The target was a DUF2141 domain-containing protein from Bacteroidales.

Target sequence: MKTLRMIGLFAALGLSVSLYGQSADVTVVVKGVREAKGKVMVAAGDKAKPQEMIGEMVAVTSTGDVVCVLKNVPVGKTNIYVYQDLNENFQLDMDEQHIPIEPCNTKEKVTIKDGENKFEIKLINVKEMMEKR

Starting binder sequence: QSSLENSSPFQRILFILKIKAVLKALGYKDVFDGDDEDDEDDLEIVDLQIGVEALGEYSERFENNGNPEEQIERLREAHKEYEIKLAERLAAQ

This is the structural model for those sequences.
Amino acid sequence: MKTLRMIGLFAALGLSVSLYGQSADVTVVVKGVREAKGKVMVAAGDKAKPQEMIGEMVAVTSTGDVVCVLKNVPVGKTNIYVYQDLNENFQLDMDEQHIPIEPCNTKEKVTIKDGENKFEIKLINVKEMMEKR
Amino acid sequence: QSSLENSSPFQRILFILKIKAVLKALGYKDVFDGDDEDDEDDLEIVDLQIGVEALGEYSERFENNGNPEEQIERLREAHKEYEIKLAERLAAQ
């Protein structure tokens, strides 16, 4: 991979990347952050191949919106998943029934195109959504 | 082990995938964006596979935790429905 990226950079910026299928950067705007703590964790990929997902994390220093940029996401159909790791244990914390207690959400069946990609995902609290029922 | 493990947020994603089927079976819809419109006939084989695993695990966990029988029965019924649907989809490939 590194060798091919170096060759692509010399031949024409970005051209060698298409030899593995096209890829692009994806900007994910995570909205609805209520606590300025921990990190927002974002992943994109095929849910049949979770070990191949592209992931990134961003420290949360303010409430509102947190912007995360995923690099080299394959062009085509994908899914985006997000959660806020409030205590930085690198887990999505859960209750004893394994219902998430940290904010999270999904945005599935999106298309990544060559060029600019920007998506917005609002964090929700699963326990709060269940209580509204 | 250390920094490489920190770049593996996708392992946590597997859990979000599992909880979608569970919440739907328990009667909670529209929890995650885009889940509730025509979901019943739009499930892909991978969704059914994840759902079969999740519904089995959560029905057992809810039973062990002493959850209301109605919740356990909803999970068991959804588990059977997912198994049947998965078998039908695999046979049609």

Binding was never measured; every structure and outcome described here is a computational prediction.

## Variant 1: F15R and L17K

The starting binder served as the first parent sequence. In its first helix, Phe15 rested against target Met94, His98 and Pro100, and Leu17 against target Lys47 and Tyr81. The binder bearing F15R and L17K was predicted to underperform the parent and was set aside.

Arg15 kept only Met94, while Lys17 formed a salt bridge with target Glu108 but lay near the positive Lys47. Lost packing or charge repulsion could have been responsible.

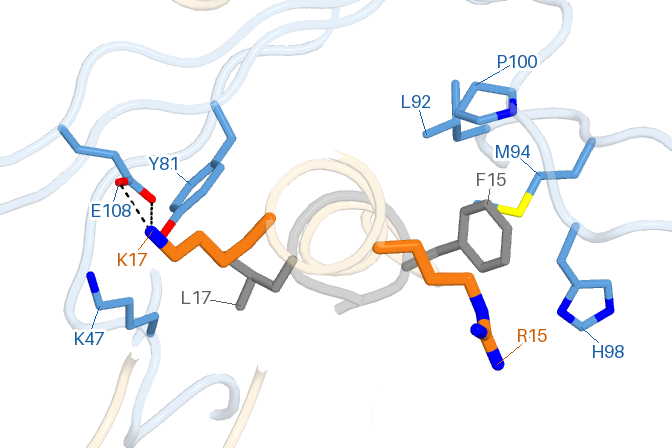
L17K and F15R, with old side chains gray, new ones orange and target residues, including Lys47, Met94 and Glu108, blue. Dashes in these pictures mark polar contacts in a single prediction; the discussion ignores those that don't recur across predictions.

## Variant 2: K20R and L23G

Further along that helix, Lys20 paired with target Glu108, and Leu23 touched target Val126 and Met130. With K20R and L23G, predicted binding went down sharply.

Arg20 preserved the salt bridge and added a hydrogen bond to target Thr106, but Gly23 made no lasting contact. Glycine was the likelier cause, since it removes a hydrophobic side chain and tends to destabilize helices.

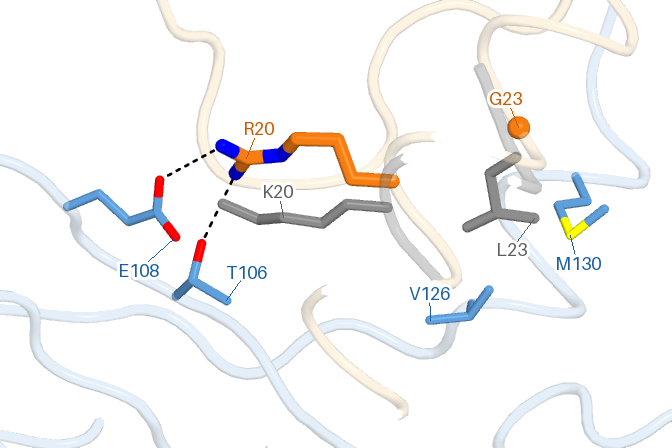
K20R and L23G beside target Thr106, Glu108, Val126 and Met130.

## Variant 3: L14K and I19K

In the binder's first helix, Leu14 had no consistent target partner, whereas Ile19 lay against target Ile99 and Pro100. Swapping in L14K and I19K gave a much weaker binder in the prediction.

Lys19 reached the same residues, so the local contacts hardly explained the drop. Placing a charge against that nonpolar patch may have been costly, although L14K could also have contributed.

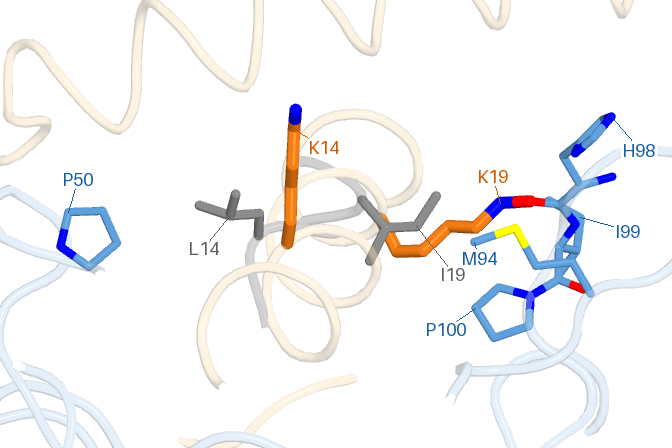
I19K and L14K with target Pro50, Met94, Ile99 and Pro100.

## Variant 4: N6V and V46W

Binder Asn6, in a loop, grazed target Phe90, and Val46, in the second helix, met target Lys47 and Ala48. The variant carrying N6V and V46W fell below the parent sequence in predicted binding.

Val6 had no steady partner, and Trp46 touched only Ala48. The larger ring apparently offered no extra packing, but the two mutations' effects could not be separated.

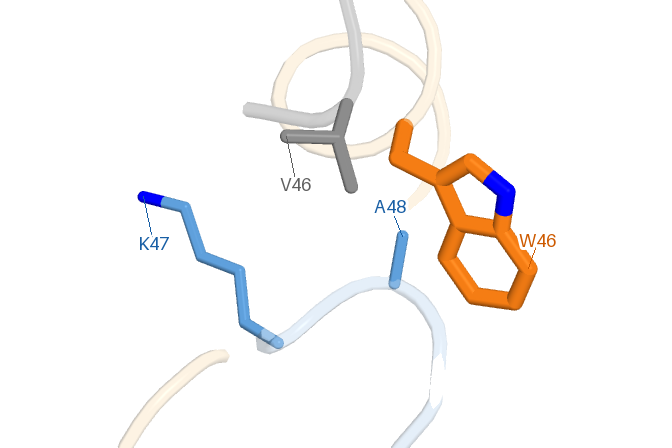
V46W next to target Lys47 and Ala48.

## Variant 5: F32V and Y58F

The binder's loop residue Phe32 nestled among target Cys104, Asn105, Thr106, Ile124 and Val126. Its second-helix Tyr58 touched target His98 and hydrogen-bonded to that residue's backbone. For F32V with Y58F, computed binding went down.

Val32 only brushed Asn105. Phe58 contacted target His98 and Ile99 but lacked the hydroxyl for the hydrogen bond. Either the poorly filled site or the missing bond probably mattered.

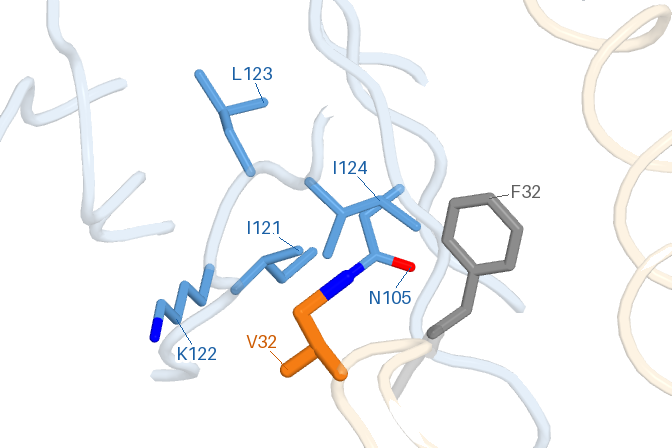
F32V near target Asn105 and Ile124, with the old binder superimposed on the new pose.

## Variant 6: K20E and D47P

These mutations altered two salt bridges, from binder Lys20 to target Glu108 and from binder Asp47, in the second helix, to target Lys47. With K20E and D47P in place, the binder was predicted to end up weaker.

Glu20 paired with Lys47 and hydrogen-bonded to target Thr106, but sat near the negative Glu108. Pro47 merely lay against target Lys47 and Ala48. The original charge arrangement seemed the better match, and proline may also have strained the helix.

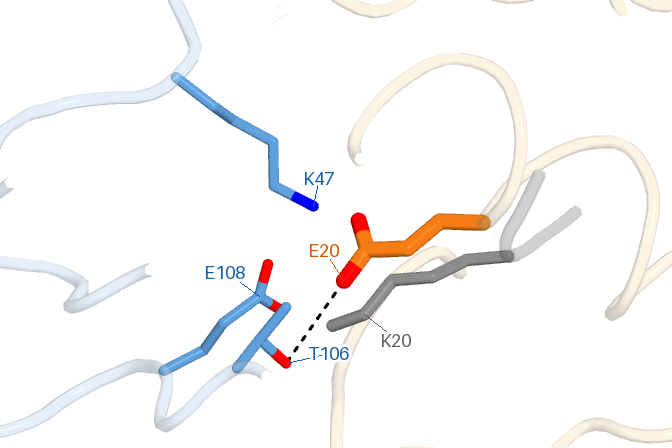
K20E among target Lys47, Thr106 and Glu108.

## Variant 7: K29E and F32L

In the loop after the binder's first helix, Lys29 had no regular contact, while Phe32 occupied the site around target Cys104 and Ile124. The binder bearing K29E and F32L performed like the parent sequence in the prediction, so the parent was retained.

Leu32 held target Cys104, Asn105 and Ile124 but lost Thr106 and Val126. Leucine seemingly supplied enough hydrophobic bulk where valine had fallen short.

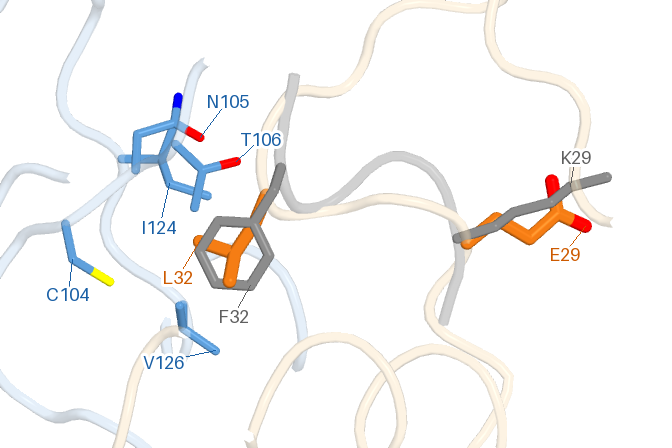
F32L and K29E with target Cys104, Asn105, Thr106, Ile124 and Val126.

## Variant 8: I13Y and D47M

Ile13, in the binder's first helix, fitted against target Ala43, Met53 and Tyr81, and binder Asp47 paired with target Lys47. Under I13Y and D47M, predicted binding fell steeply.

Tyr13 hydrogen-bonded to the backbone of target Met41 and Val42 and also touched Ala43, Tyr81 and Tyr83, but the binder shifted position. Binder Met47 touched Lys47 without a salt bridge. Despite its new contacts, tyrosine may have been too large for the original fit.

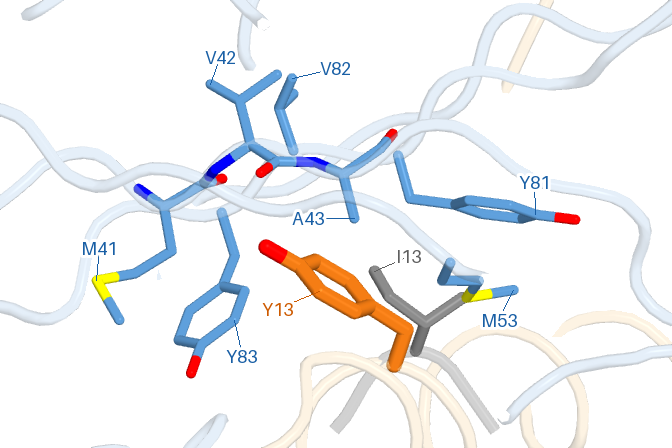
I13Y against target Met41, Val42, Ala43, Tyr81 and Tyr83.

## Variant 9: L17F and N67H

Binder Leu17 contacted target Lys47 and Tyr81, and the binder's loop residue Asn67 hydrogen-bonded to target Gln97. Introducing L17F and N67H left a binder modelled as weaker.

Both replacements kept those partners, and Phe17 also reached target Glu108. Elsewhere, some contacts formed and others broke, including that of binder Phe32 with target Cys104. No clear cause emerged.

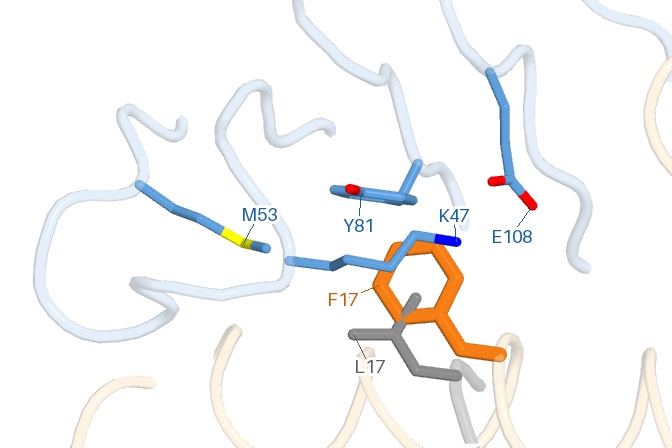
L17F beside target Lys47, Met53, Tyr81 and Glu108.

## Variant 10: D38E and R61V

Binder Asp38, in a loop, had no stable target contact. Arg61, in the second helix, leaned on target Gln97 and His98 and hydrogen-bonded to the latter. The binder bearing D38E and R61V was predicted to outperform the parent sequence, and both mutations were carried forward.

Val61 kept the packing without the hydrogen bond, while Glu38 approached the like-charged target Glu108. Binder Phe10 gained target Ala43 and Gly55. A compact side chain at position 61 may have packed at less cost than a flexible, charged one, though neither mutation was tested alone.

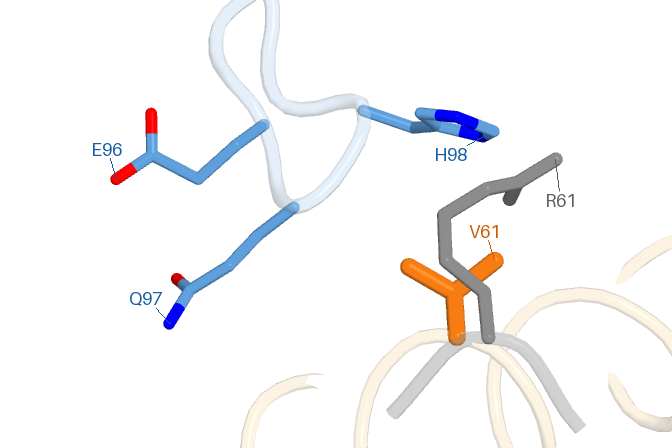
R61V alongside target Glu96, Gln97 and His98.

## Variant 11: D33L and D47S

In the new parent sequence, loop residue Asp33 hydrogen-bonded to target Asn105 through both backbone and side chain, and binder Asp47 still paired with target Lys47. With D33L and D47S, expected binding went down.

Leu33 only skimmed target Asn105, Thr106 and Lys107, and Ser47 replaced the salt bridge with a hydrogen bond. The binder shifted, and its Arg12 formed salt bridges with target Asp85 and Glu102, which apparently did not make up for the lost aspartates.

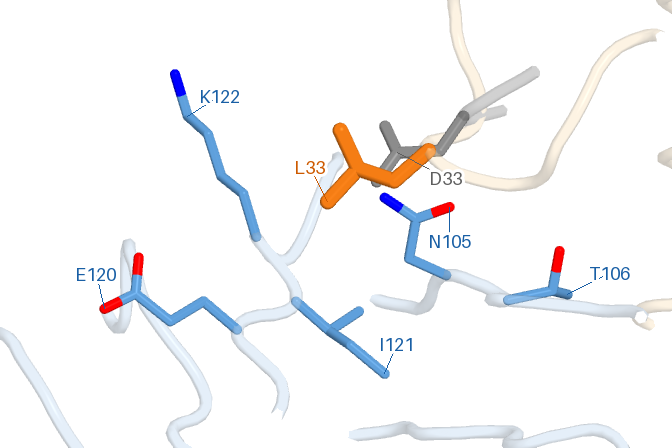
D33L near target Asn105, Thr106 and Lys122.

## Variant 12: V61R and N67L

Binder Val61 lay against target Gln97 and His98, and binder Asn67 hydrogen-bonded to Gln97. Swapping in V61R and N67L made the binder weaker in the computation.

The restored Arg61 regained its hydrogen bond to His98, while Leu67 lost touch with the target. This was consistent with a preference for a nonpolar residue at position 61, but the missing Asn67 bond could equally have explained it.

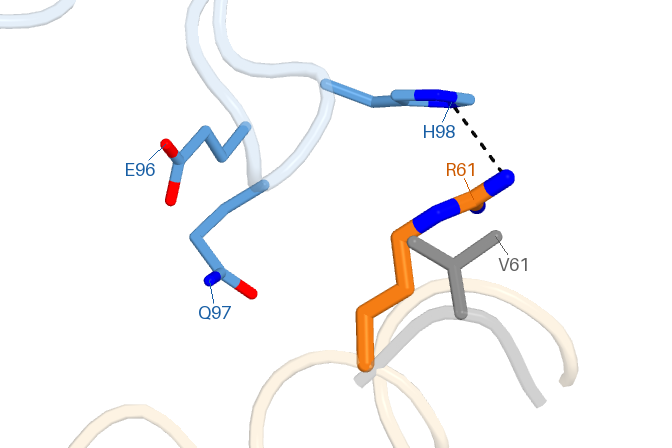
V61R with target Glu96, Gln97 and His98.

## Variant 13: R12L and K29D

Arg12, in the binder's first helix, rested on target Gln91, and binder Lys29 just reached target Arg133. The variant with R12L and K29D underperformed the parent sequence by a wide predicted margin.

It could not be placed reliably on the target, so its contacts were unknown. An acidic residue at position 29 had been tolerated in variant 7, which made losing Arg12 the more plausible cause.

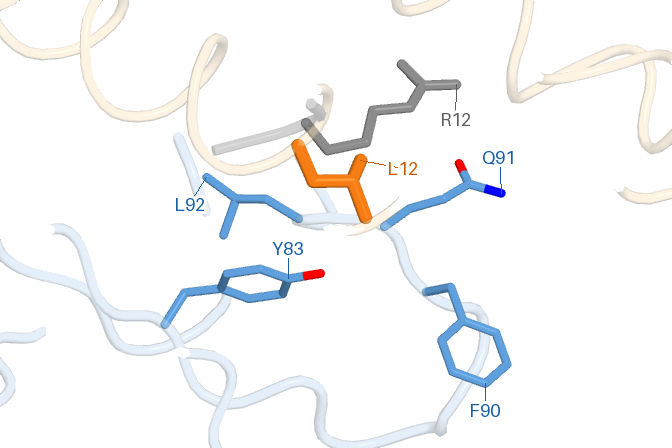
R12L with target Tyr83, Phe90, Gln91 and Leu92.

## Variant 14: F15R and V61I

In this parent, Phe15 touched only target Met94, and Val61 touched target Gln97 and His98. With F15R and V61I, predicted binding went up, and the variant became the parent sequence.

Arg15 hydrogen-bonded to target Gln91 and the backbone of Leu92 while lying along Leu92 and Met94. Ile61 kept valine's partners. Arginine's long stem and polar tip plausibly suited this target loop, though isoleucine's extra bulk may have helped too. F15R had made neither bond in variant 1, so its behavior appeared to depend on the surrounding sequence.

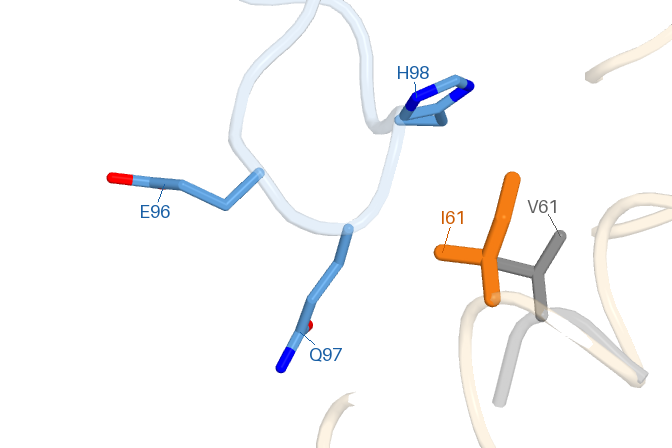
V61I beside target Glu96, Gln97 and His98.

## Variant 15: E5L and L23F

Glu5, in the binder's opening loop, contacted target Phe90, and binder Leu23 met the target helix at Val126 and Met130. Once E5L and L23F were swapped in, the binder was expected to be far weaker.

No dependable bound arrangement emerged, leaving no contacts to interpret. Phenylalanine might have crowded the target helix, or the loss of Glu5 might have mattered.

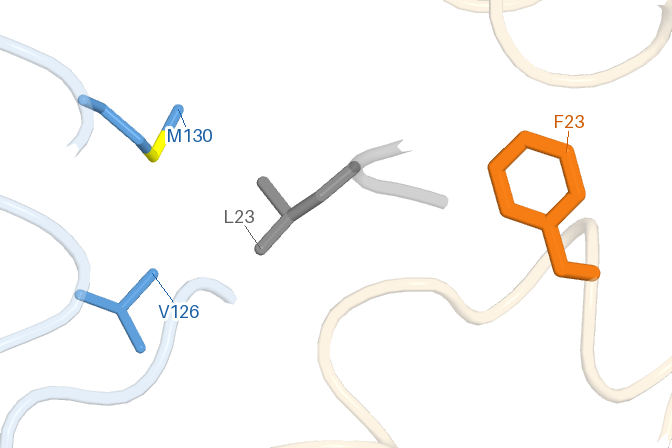
L23F near target Val126 and Met130, with the variant superimposed on the earlier design's pose.

## Variant 16: D33G and F62H

Binder Asp33 hydrogen-bonded to target Asn105, while Phe62, in the second helix, lightly touched target Gln97 and Ile99. The binder bearing D33G and F62H was computed to underperform the parent sequence.

Gly33 made no persistent contact, and His62 only grazed Gln97. As in variant 11, replacing Asp33 accompanied a decline, suggesting that its hydrogen bonds helped secure the loop.

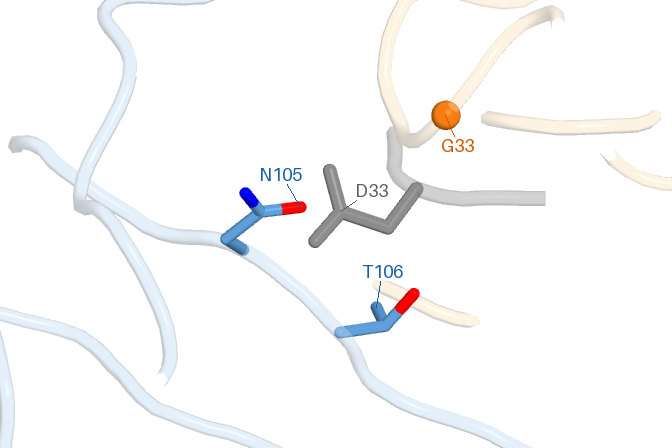
D33G next to target Asn105 and Thr106.

## Variant 17: F32E and Y58T

Binder Phe32 filled the site lined by target Cys104, Ile124 and Val126, and binder Tyr58 bonded to the backbone of target His98. For F32E with Y58T, modelled binding dropped greatly.

Glu32 left the site for target Lys107, and Thr58 scarcely reached target Gln97. A carboxylate probably suited the largely nonpolar site poorly, and threonine seemed too short to replace tyrosine's bond.

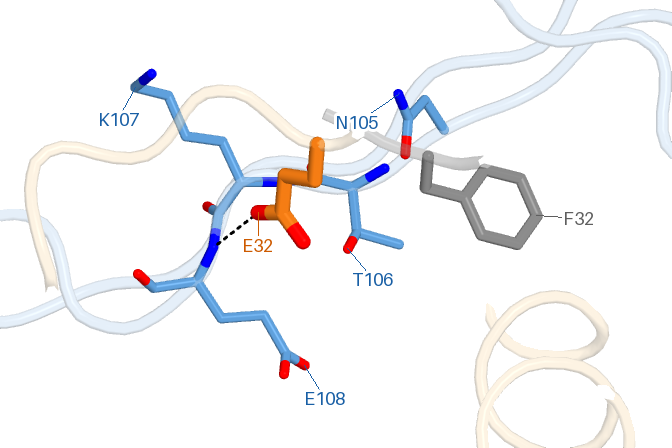
F32E near target Asn105, Thr106 and Lys107, with the old binder overlaid on the new pose.

## Variant 18: Y28M and V46W

The binder's loop residue Tyr28 lay against target Met130 and Arg133, and its Val46 against target Lys47 and Ala48. Swapping in Y28M and V46W left predicted binding about level with the parent sequence, which was kept.

Met28 and Trp46 both retained those partners, suggesting some tolerance at these positions. Trp46 had lost target Lys47 in variant 4, so that earlier decline did not establish that tryptophan was always unsuitable.

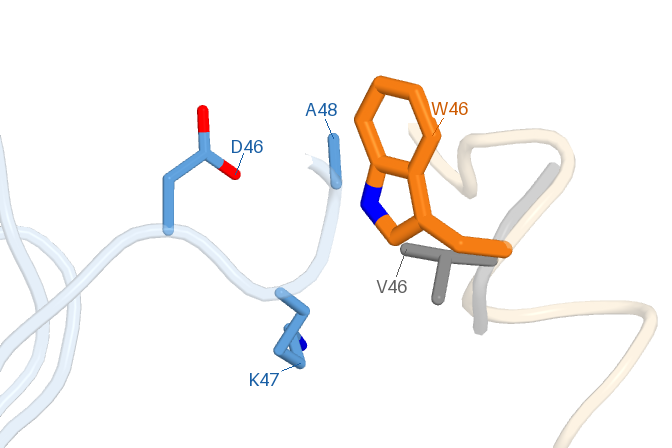
V46W beside target Asp46, Lys47 and Ala48.

## Variant 19: E5F and P9E

Binder Glu5 touched target Phe90, and Pro9, early in the first helix, sat against target Met53, Ile54 and Gly55. The binder bearing E5F and P9E was predicted to fall far short of the parent sequence.

Its placement was too uncertain to assign contacts. Glutamate may have been a poor substitute for compact, nonpolar proline, although variant 15 had also lost Glu5 and fared similarly.

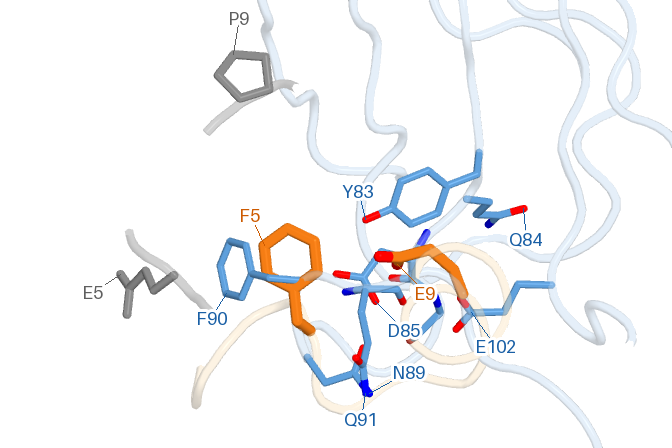
E5F and P9E with target Tyr83, Phe90 and Gln91, the variant overlaid on the earlier design's pose.

## What the predictions favored

Variant 14 was the best design overall, with a confidently modelled interface and far better predicted binding than the start. It differed from the starting binder by F15R, D38E and R61I.

Final binder sequence: QSSLENSSPFQRILRILKIKAVLKALGYKDVFDGDDEEDEDDLEIVDLQIGVEALGEYSEIFENNGNPEEQIERLREAHKEYEIKLAERLAAQ

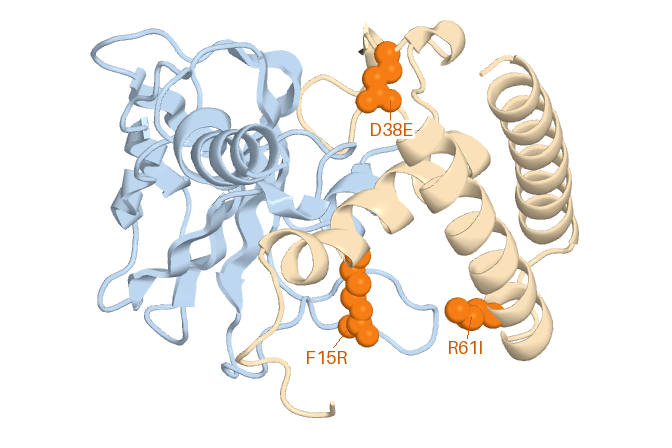
The final complex, with the target pale blue, the binder pale orange and side chains that differ from the start as orange spheres.

The predictions favored moderately sized nonpolar side chains along the binder's first helix: Pro9 near target Met53, Ile13 and Leu17 on target Tyr81, Ile19 on target Pro100, and Leu23 on target Val126 and Met130. Binder position 32 did best with phenylalanine or leucine against target Cys104 and Ile124, and position 61 with valine or isoleucine against target Gln97 and His98.

Around this packing, they favored well-matched polar partners. Binder Lys20 and Asp47 complemented target Glu108 and Lys47, respectively. Hydrogen bonds ran from binder Arg15 to target Gln91 and Leu92, and likewise from Asp33 to Asn105, Tyr58 to His98 and Asn67 to Gln97. Binder Glu5 and Arg12 also appeared worth keeping, whereas no contact explained a benefit from Glu38.

Because mutations came in pairs, these preferences remained inferences. Taken together, the predictions argued against charges at binder positions 9, 19 and 32, aromatic rings at 13 and 23, small residues at 23 and 32, and giving up the established salt bridges or the hydrogen bonds from positions 33 and 58.